Scientist: The target is a putative pterin-4-alpha-carbinolamine dehydratase from an unclassified Limnohabitans.

Target sequence: MSNDLLSTDQVEDCLKNLHQWTCNFSDLYISKVWRFESYQTAIAMLVKVSELADRQNHHPEITSSYTQVRIKLWTHDAQGLTRKDFELAKAIDQLVEQEFLPTK

Starting antibody Fv, numbered sequentially along each chain: VH: QVQLVQSGAEVKKPGASVKVSCRASGYTITNYLISWVRQAPGQGLEWMGWIFPNGDIKDYSQKLQGRVTMTTDTSTNTVYMELRTLQSDDTAVYYCARDTFDGESSYFFYPMGVWGQGTTVTVSS VL: DVVMTQSPLSLPVTLGQPASISCRSSQSLLYSSGKNFLNWFQQGPGQSPRRLIYKASDRSSGVPDRFSGSGSGTDFTLKISRVEAEDVGVYYCMQDFTSRYTFGGGTKVEIK

Here is the predicted structure of the unmutated complex.
């Protein structure tokens, strides 16, 4: 199930539960960009995402540009989107909210 | 002071294209998402899409997918919206709007905090 | 796409009286941090829209404290405690929980 290629309807259902992740349906990946207050914060987030990716044994494409970090996710072996992509996307969102945004 | 200044009004015939510009001042466009929103006469606001300035991350409304293209020119600090295959029901005021950064409450960017003045596009035969 | 439903469509009010506008979302806008991705915009006659409220309840800079937002999940309310002449216009809710933003249909506030 988690390694099976998701249908378009399944992808749209998964996206409803993620904050501002987009899907490229032509190339079959999801992506999101974050903007941080400083370069050092952006790099720190990138390092934490890399640790999370290793724990899930699922690795995104990460692009860092100054205070911005972009993450793209797809399952290479499936040549598209699987539940692993959405599991990692959700985990990344939680990581950022817990460790890189101040509590009120 | 952050400002978004849009290009002037346009009159087009059905089937033509329009390209509206949104020039930013007081900041560099690379760090902020720009949305385009339109409003037909007497109607509500309709979100058209957004672009993140590097040009490879964007999303469009499902209704306009295939007819709209958003691009940036960082050398002129300008965002563009092009709408193709115009019909009379594309007559509207077109707005660009930038997100804002709220460093005190959440360190997040929140949508459409700064708006352009609007560009009237009239499509008539 | 997420459907945003506003009520009422038209709201005639008397100056100095309260006004209340409802917005309902077809899916929850509440995310894990407790944040609601719901915004309120005001558009006066002949003017560009301006953002009043973000995160369901936070006022944008320069917005008077007579405007307040509340609600969570799928049901949200904008209140004006005492309507002033300058508050005439159309009010829109908008969700930014998903990557494709959607506006409500608008609520026209006008003085009786």
């Amino acid at each position: 199930m988690s390694n099976d290629l998701l249908s378009t309807d399944q992808v749209e259902d998964c996206l409803k539960n993620l904050h501002q992740w987009t899907c490229n349906f032509s190339d079959l990946y999801i992506s999101k960009v974050w903007r941080f207050e400083s370069y050092q914060t952006a790099i720190a987030m990138l390092v934490k995402v890399s640790e999370l990716a290793d724990r899930q044994n699922h690795h995104p494409e990460i692009t860092s540009s100054y205070t911005q970090v972009r993450i793209k996710l797809w399952t290479h072996d499936a040549q598209g989107l699987t539940r692993k992509d959405f599991e990692l996307a959700k985990a990344i969102d939680q990581l950022v909210e817990q460790e890189f945004l101040p509590t009120k | 002071q952050v400002q978004l200044v849009q290009s002037g009004a346009e009159v087009k015939k059905p089937g033509a294209s329009v390209k509206v510009s949104c020039r930013a001042s007081g900041y560099t466009i690379t760090n902020y998402l720009i949305s385009w929103v339109r409003q037909a006469p007497g109607q509500g606001l309709e979100w058209m899409g957004w672009i993140f300035p590097n040009g490879d991350i964007k999303d469009y409304s499902q209704k306009l997918q295939g007819r709209v293209t958003m691009t940036t020119d960082t050398s002129t600090n300008t965002v563009y919206m092009e709408l193709r295959t115009l019909q009379s029901d594309d007559t509207a005021v077109y707005y660009c709007a930038r997100d804002t950064f709220d460093g005190e409450s959440s360190y997040f960017f929140y949508p459409m905090g700064v708006w352009g003045q609007g560009t009237t596009v009239t499509v008539s035969s | 796409d997420v459907v945003m439903t506003q009520s009422p469509l038209s709201l005639p009010v008397t100056l100095g009286q309260p006004a209340s506008i409802s917005c309902r979302s077809s899916q929850s806008l509440l995310y894990s941090s407790g944040k609601n991705f719901l915004n309120w915009f005001q558009q006066g006659p002949g003017q560009s829209p301006r953002r009043l409220i973000y995160k369901a309840s936070d006022r944008s800079s320069g917005v008077p404290d007579r405007f307040s937002g509340s609600g969570s999940g799928t049901d949200f309310t904008l209140k004006i405690s005492r309507v002033e002449a300058e508050d005439v216009g159309v009010y829109y809710c908008m969700q930014d929980f998903t990557s494709r933003y959607t506006f409500g249909g608008g609520t026209k506030v006008e003085i009786k």

Colleague: All structures and binding effects here are computed, and only experiments could confirm them.

Scientist: What do VH G55F and I57E do in CDR-H2?

Colleague: Predicted affinity increases greatly, and this becomes the template. Where glycine made no steady contact, VH F55 lies against target strand residues V33, T63, S65, Q68, V69 and R70, its backbone hydrogen bonding to R70. VH E57 keeps isoleucine's packing against target V33 and R70, adding a salt bridge to R70 and a hydrogen bond to S31. Ring burial and charge pairing may both help.

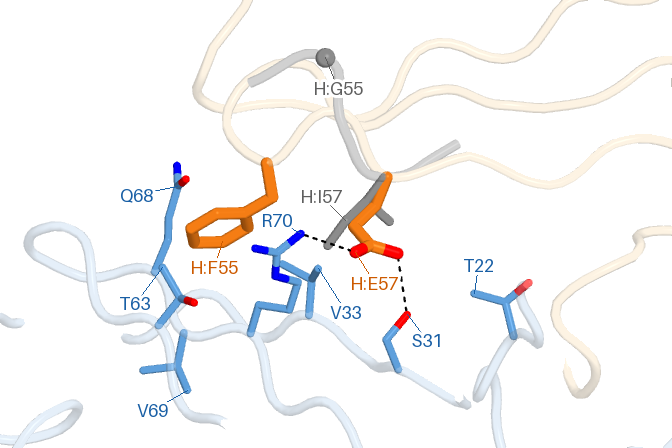
VH G55F and I57E near target V33, Q68 and R70, with old side chains gray, new ones orange and target residues blue. Only one of the repeated predictions is pictured each time, with dashes for its possible hydrogen bonds; the text follows the consensus of the predictions, so the two can differ.

Scientist: What about VH F55K with VL S99H in CDR-L3?

Colleague: The calculation strongly disfavors them. The phenyl ring goes, as does a serine that touched target Q20 and T22 and hydrogen bonded to the W21 backbone. No reliable pose emerges, so the new contacts are unknown.

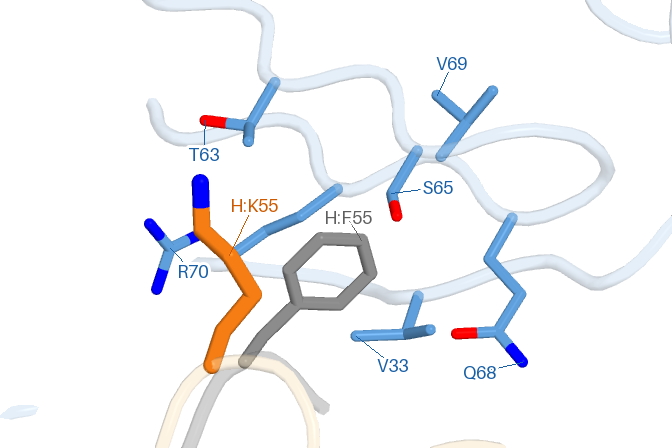
VH F55K laid onto the template's pose, near target V33, Q68 and R70.

Scientist: And VH F55K with VH F52S?

Colleague: This is expected to be a much weaker binder. Both rings rested against target V33 and Q68. The variant cannot be placed confidently, but two polar replacements plausibly sacrifice nonpolar packing.

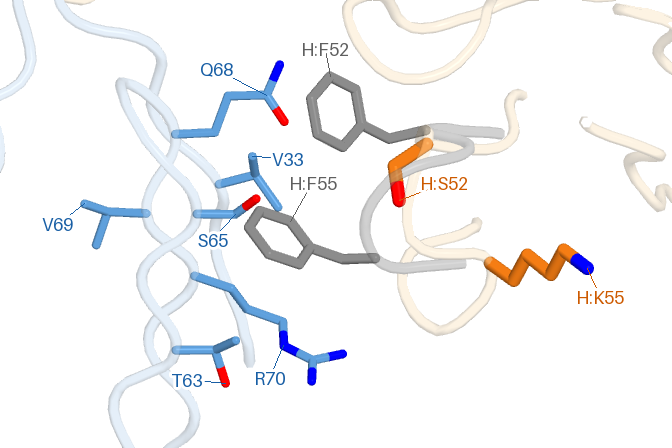
VH F52S and F55K laid onto the template's pose, beside target V33 and Q68.

Scientist: How does VH F101S fare in CDR-H3?

Colleague: Predicted affinity hardly moves, so the template stays. Phenylalanine leaned on target R35, which serine only grazes, suggesting that this packing is dispensable.

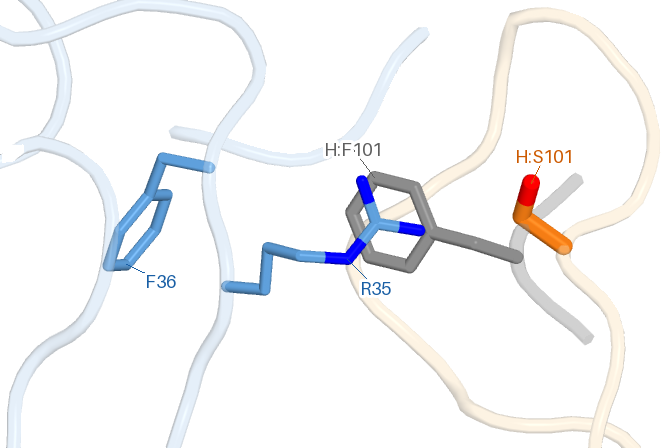
VH F101S beside target R35 and F36.

Scientist: Suppose VH F101Q comes with VL F37S in CDR-L1 and VL F97N in CDR-L3?

Colleague: That is predicted to destabilize the complex. VH Q101 loses target R35, and VL S37 scarcely reaches target H19. VL N97 keeps the backbone bond with target Q20 but trades packing against L18 and H19 for a hydrogen bond to H19. Stripping aromatic neighbors from that histidine may be the cost, though no substitution is isolated.

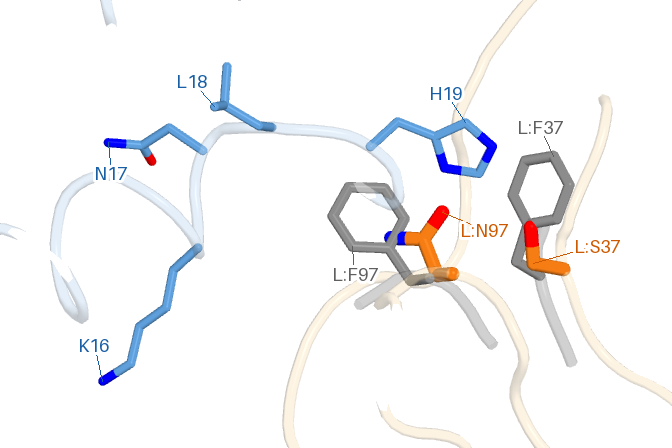
VL F37S and F97N around target L18 and H19.

Scientist: What does VH F55N do alone?

Colleague: Predicted affinity decreases sharply. Asparagine yields no trustworthy pose, but this trial isolates the position. Like lysine, it probably cannot replace a broad ring covering the target's strands.

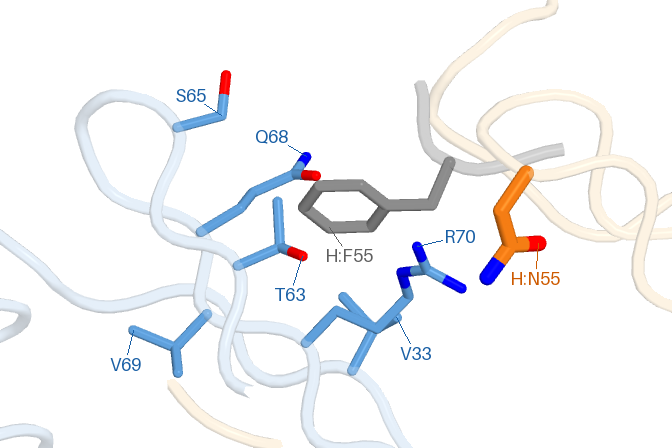
VH F55N with target V33, T63, S65, Q68, V69 and R70.

Scientist: And VL S32R in CDR-L1?

Colleague: It is computed to be about neutral and is not kept. Serine's hydrogen bond to target E97 gives way to packing against helix residues Q94 and E97, with no salt bridge despite the opposite charges.

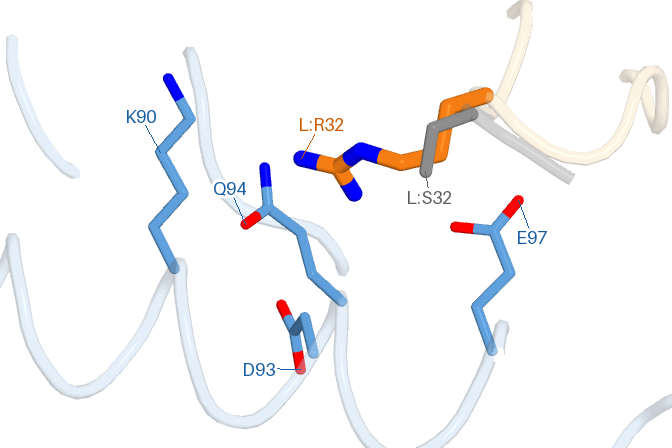
VL S32R near target Q94 and E97.

Scientist: What happens with VH F108N and VL Y31R?

Colleague: Predicted affinity is essentially unchanged, and the template stays. VL R31 retains tyrosine's packing against target H19 and E97 and adds a salt bridge to E97. VH N108 gives up the ring's contacts with target H19 and L101, while VL F97 loses its packing too. Gains and losses may cancel.

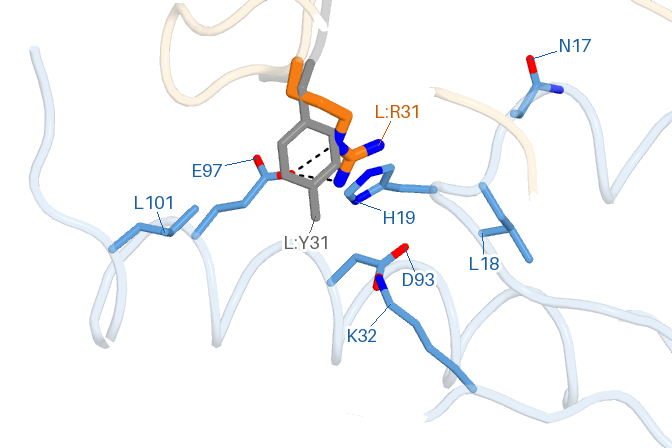
VL Y31R near target H19 and E97.

Scientist: What about VH L33R in CDR-H1?

Colleague: It is predicted to stabilize the complex and joins the template. Leucine had no lasting contact, whereas the longer arginine donates a hydrogen bond to target Q20. The VL T98 backbone also bonds to that glutamine. Together these apparently outweigh some lost contacts with target Q68 and V33.

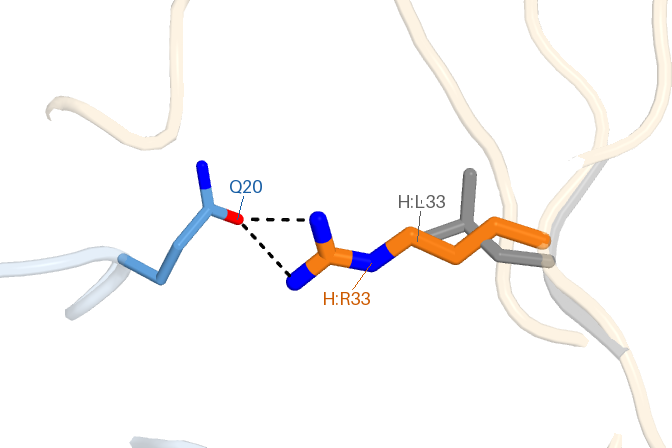
VH L33R beside target Q20.

Scientist: How do VH N54S, VH Y107M and VL S99T fare together?

Colleague: They are computed to be highly unfavorable. In CDR-H2, VH S54 preserves the hydrogen bond to target Q68. In CDR-H3, VH M107 still meets target F36, F100 and L101, but loses P102 and tyrosine's hydrogen bond to the F100 backbone. VL T99 adds contact with target W21, while VL F97 leaves target H19. These effects cannot be separated.

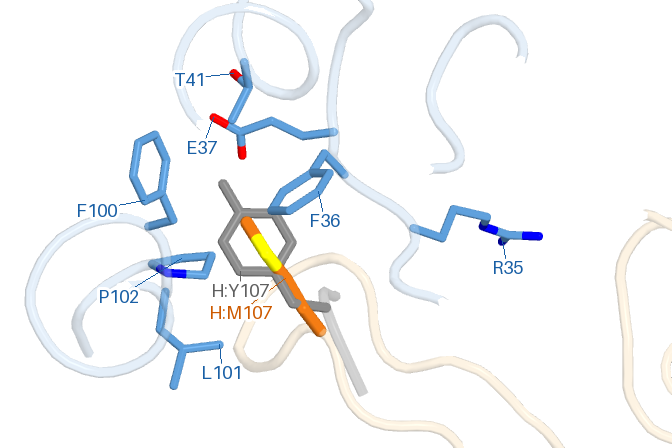
VH Y107M among target F36, F100, L101 and P102.

Scientist: And VL S99A with VL R100S?

Colleague: The calculation has no real preference, so neither is kept. Alanine sits against target Q20 and T22 as serine did. The arginine only brushed target E12 and F25, so its replacement probably has little to lose.

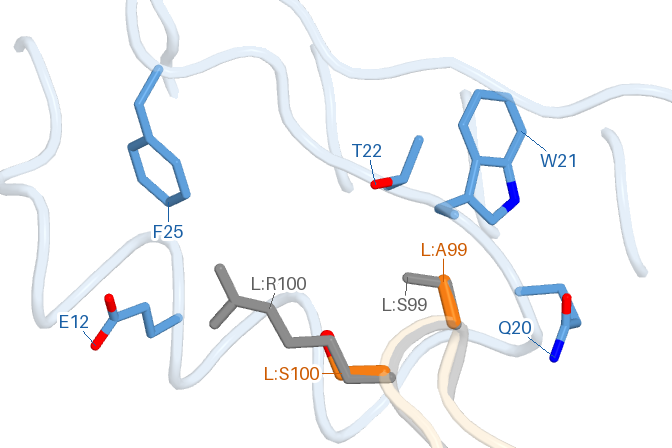
VL S99A and R100S near target E12, Q20, T22 and F25.

Scientist: What about VH Y107W with VL S99T?

Colleague: Predicted affinity decreases greatly. Their own contacts don't explain it: tryptophan keeps tyrosine's interactions and adds target V96, while threonine packs like serine. Both trials containing VL S99T fare badly, making its branched side chain a suspect. Both also separate VL F97 from target H19, although that loss was tolerated earlier.

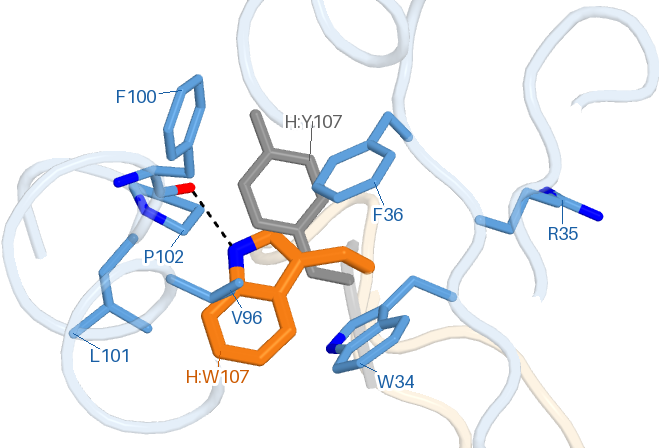
VH Y107W among target F36, V96, F100 and P102.

Scientist: Does VH G103E in CDR-H3 change anything?

Colleague: Predicted affinity stays level, and the template stands. Glycine had no steady partner, and glutamate merely skims target P102.

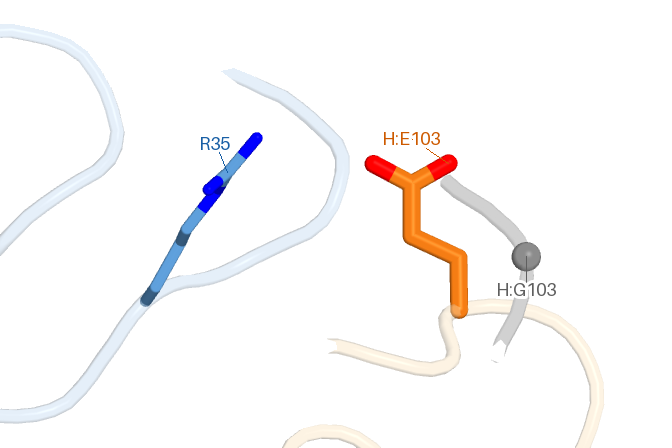
VH G103E with target R35.

Scientist: And VH G103E combined with VH Y107V and VL G34S?

Colleague: This is expected to be a stronger binder and becomes the template. VH E103 now forms a salt bridge with target R35. VH V107 gives up target F100, L101 and P102, keeps F36, and gains a backbone-to-backbone hydrogen bond with R35. In CDR-L1, VL S34, like glycine, makes no steady contact. The smaller valine may let CDR-H3 settle differently, but contacts shift elsewhere too, and credit belongs to the combination.

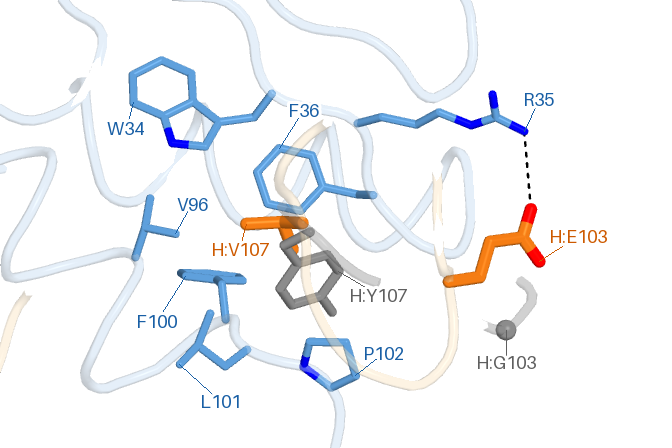
VH G103E and Y107V near target R35, F36 and F100.

Scientist: What does VH S105G do in CDR-H3?

Colleague: It is computed to make little difference and is not adopted. Either residue only grazes target P102. VH V107 gains packing against target W34 and L101, perhaps offsetting the loss of the VH E103 salt bridge.

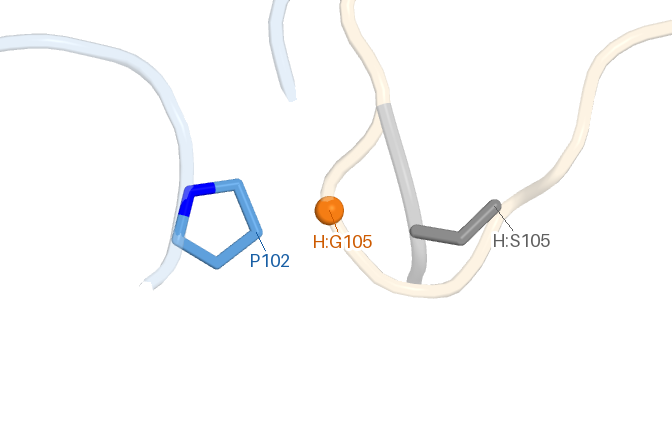
VH S105G near target P102, with the template laid onto the new pose.

Scientist: Which design comes out best overall?

Colleague: The one carrying VH L33R, G55F, I57E, G103E and Y107V with VL G34S. Its predicted affinity is far above the starting design's, and its interface is modelled confidently.

Final sequence: VH: QVQLVQSGAEVKKPGASVKVSCRASGYTITNYRISWVRQAPGQGLEWMGWIFPNFDEKDYSQKLQGRVTMTTDTSTNTVYMELRTLQSDDTAVYYCARDTFDEESSVFFYPMGVWGQGTTVTVSS VL: DVVMTQSPLSLPVTLGQPASISCRSSQSLLYSSSKNFLNWFQQGPGQSPRRLIYKASDRSSGVPDRFSGSGSGTDFTLKISRVEAEDVGVYYCMQDFTSRYTFGGGTKVEIK

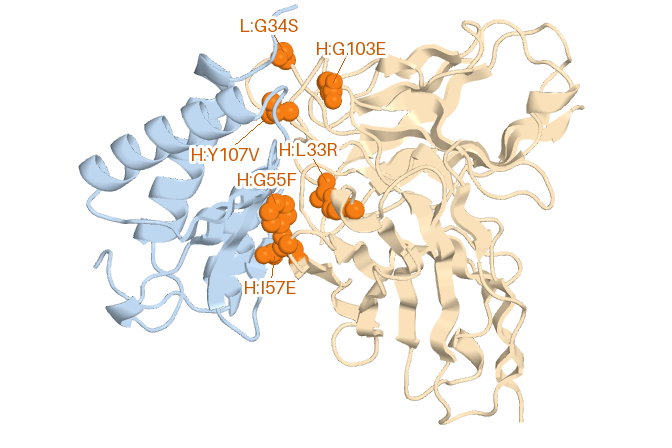
The final complex, with the target pale blue, the binder pale orange and side chains that differ from the start as orange spheres.

Scientist: So what does this target want from a binder?

Colleague: The predictions most clearly favor phenylalanine at VH 55, covering the target's strands beside VH F52, with an acidic VH 57 facing target R70. They also favor a long hydrogen-bond donor at VH 33 for target Q20 and, less certainly, aromatic rings at VL 37 and 97 around target H19. Near target R35, glutamate at VH 103 and valine at VH 107 are supported only as a group with VL S34.

They argue against polar replacements at VH 55 and, tentatively, threonine at VL 99, where small serine or alanine fits. Extra contacts alone do not guarantee higher predicted affinity.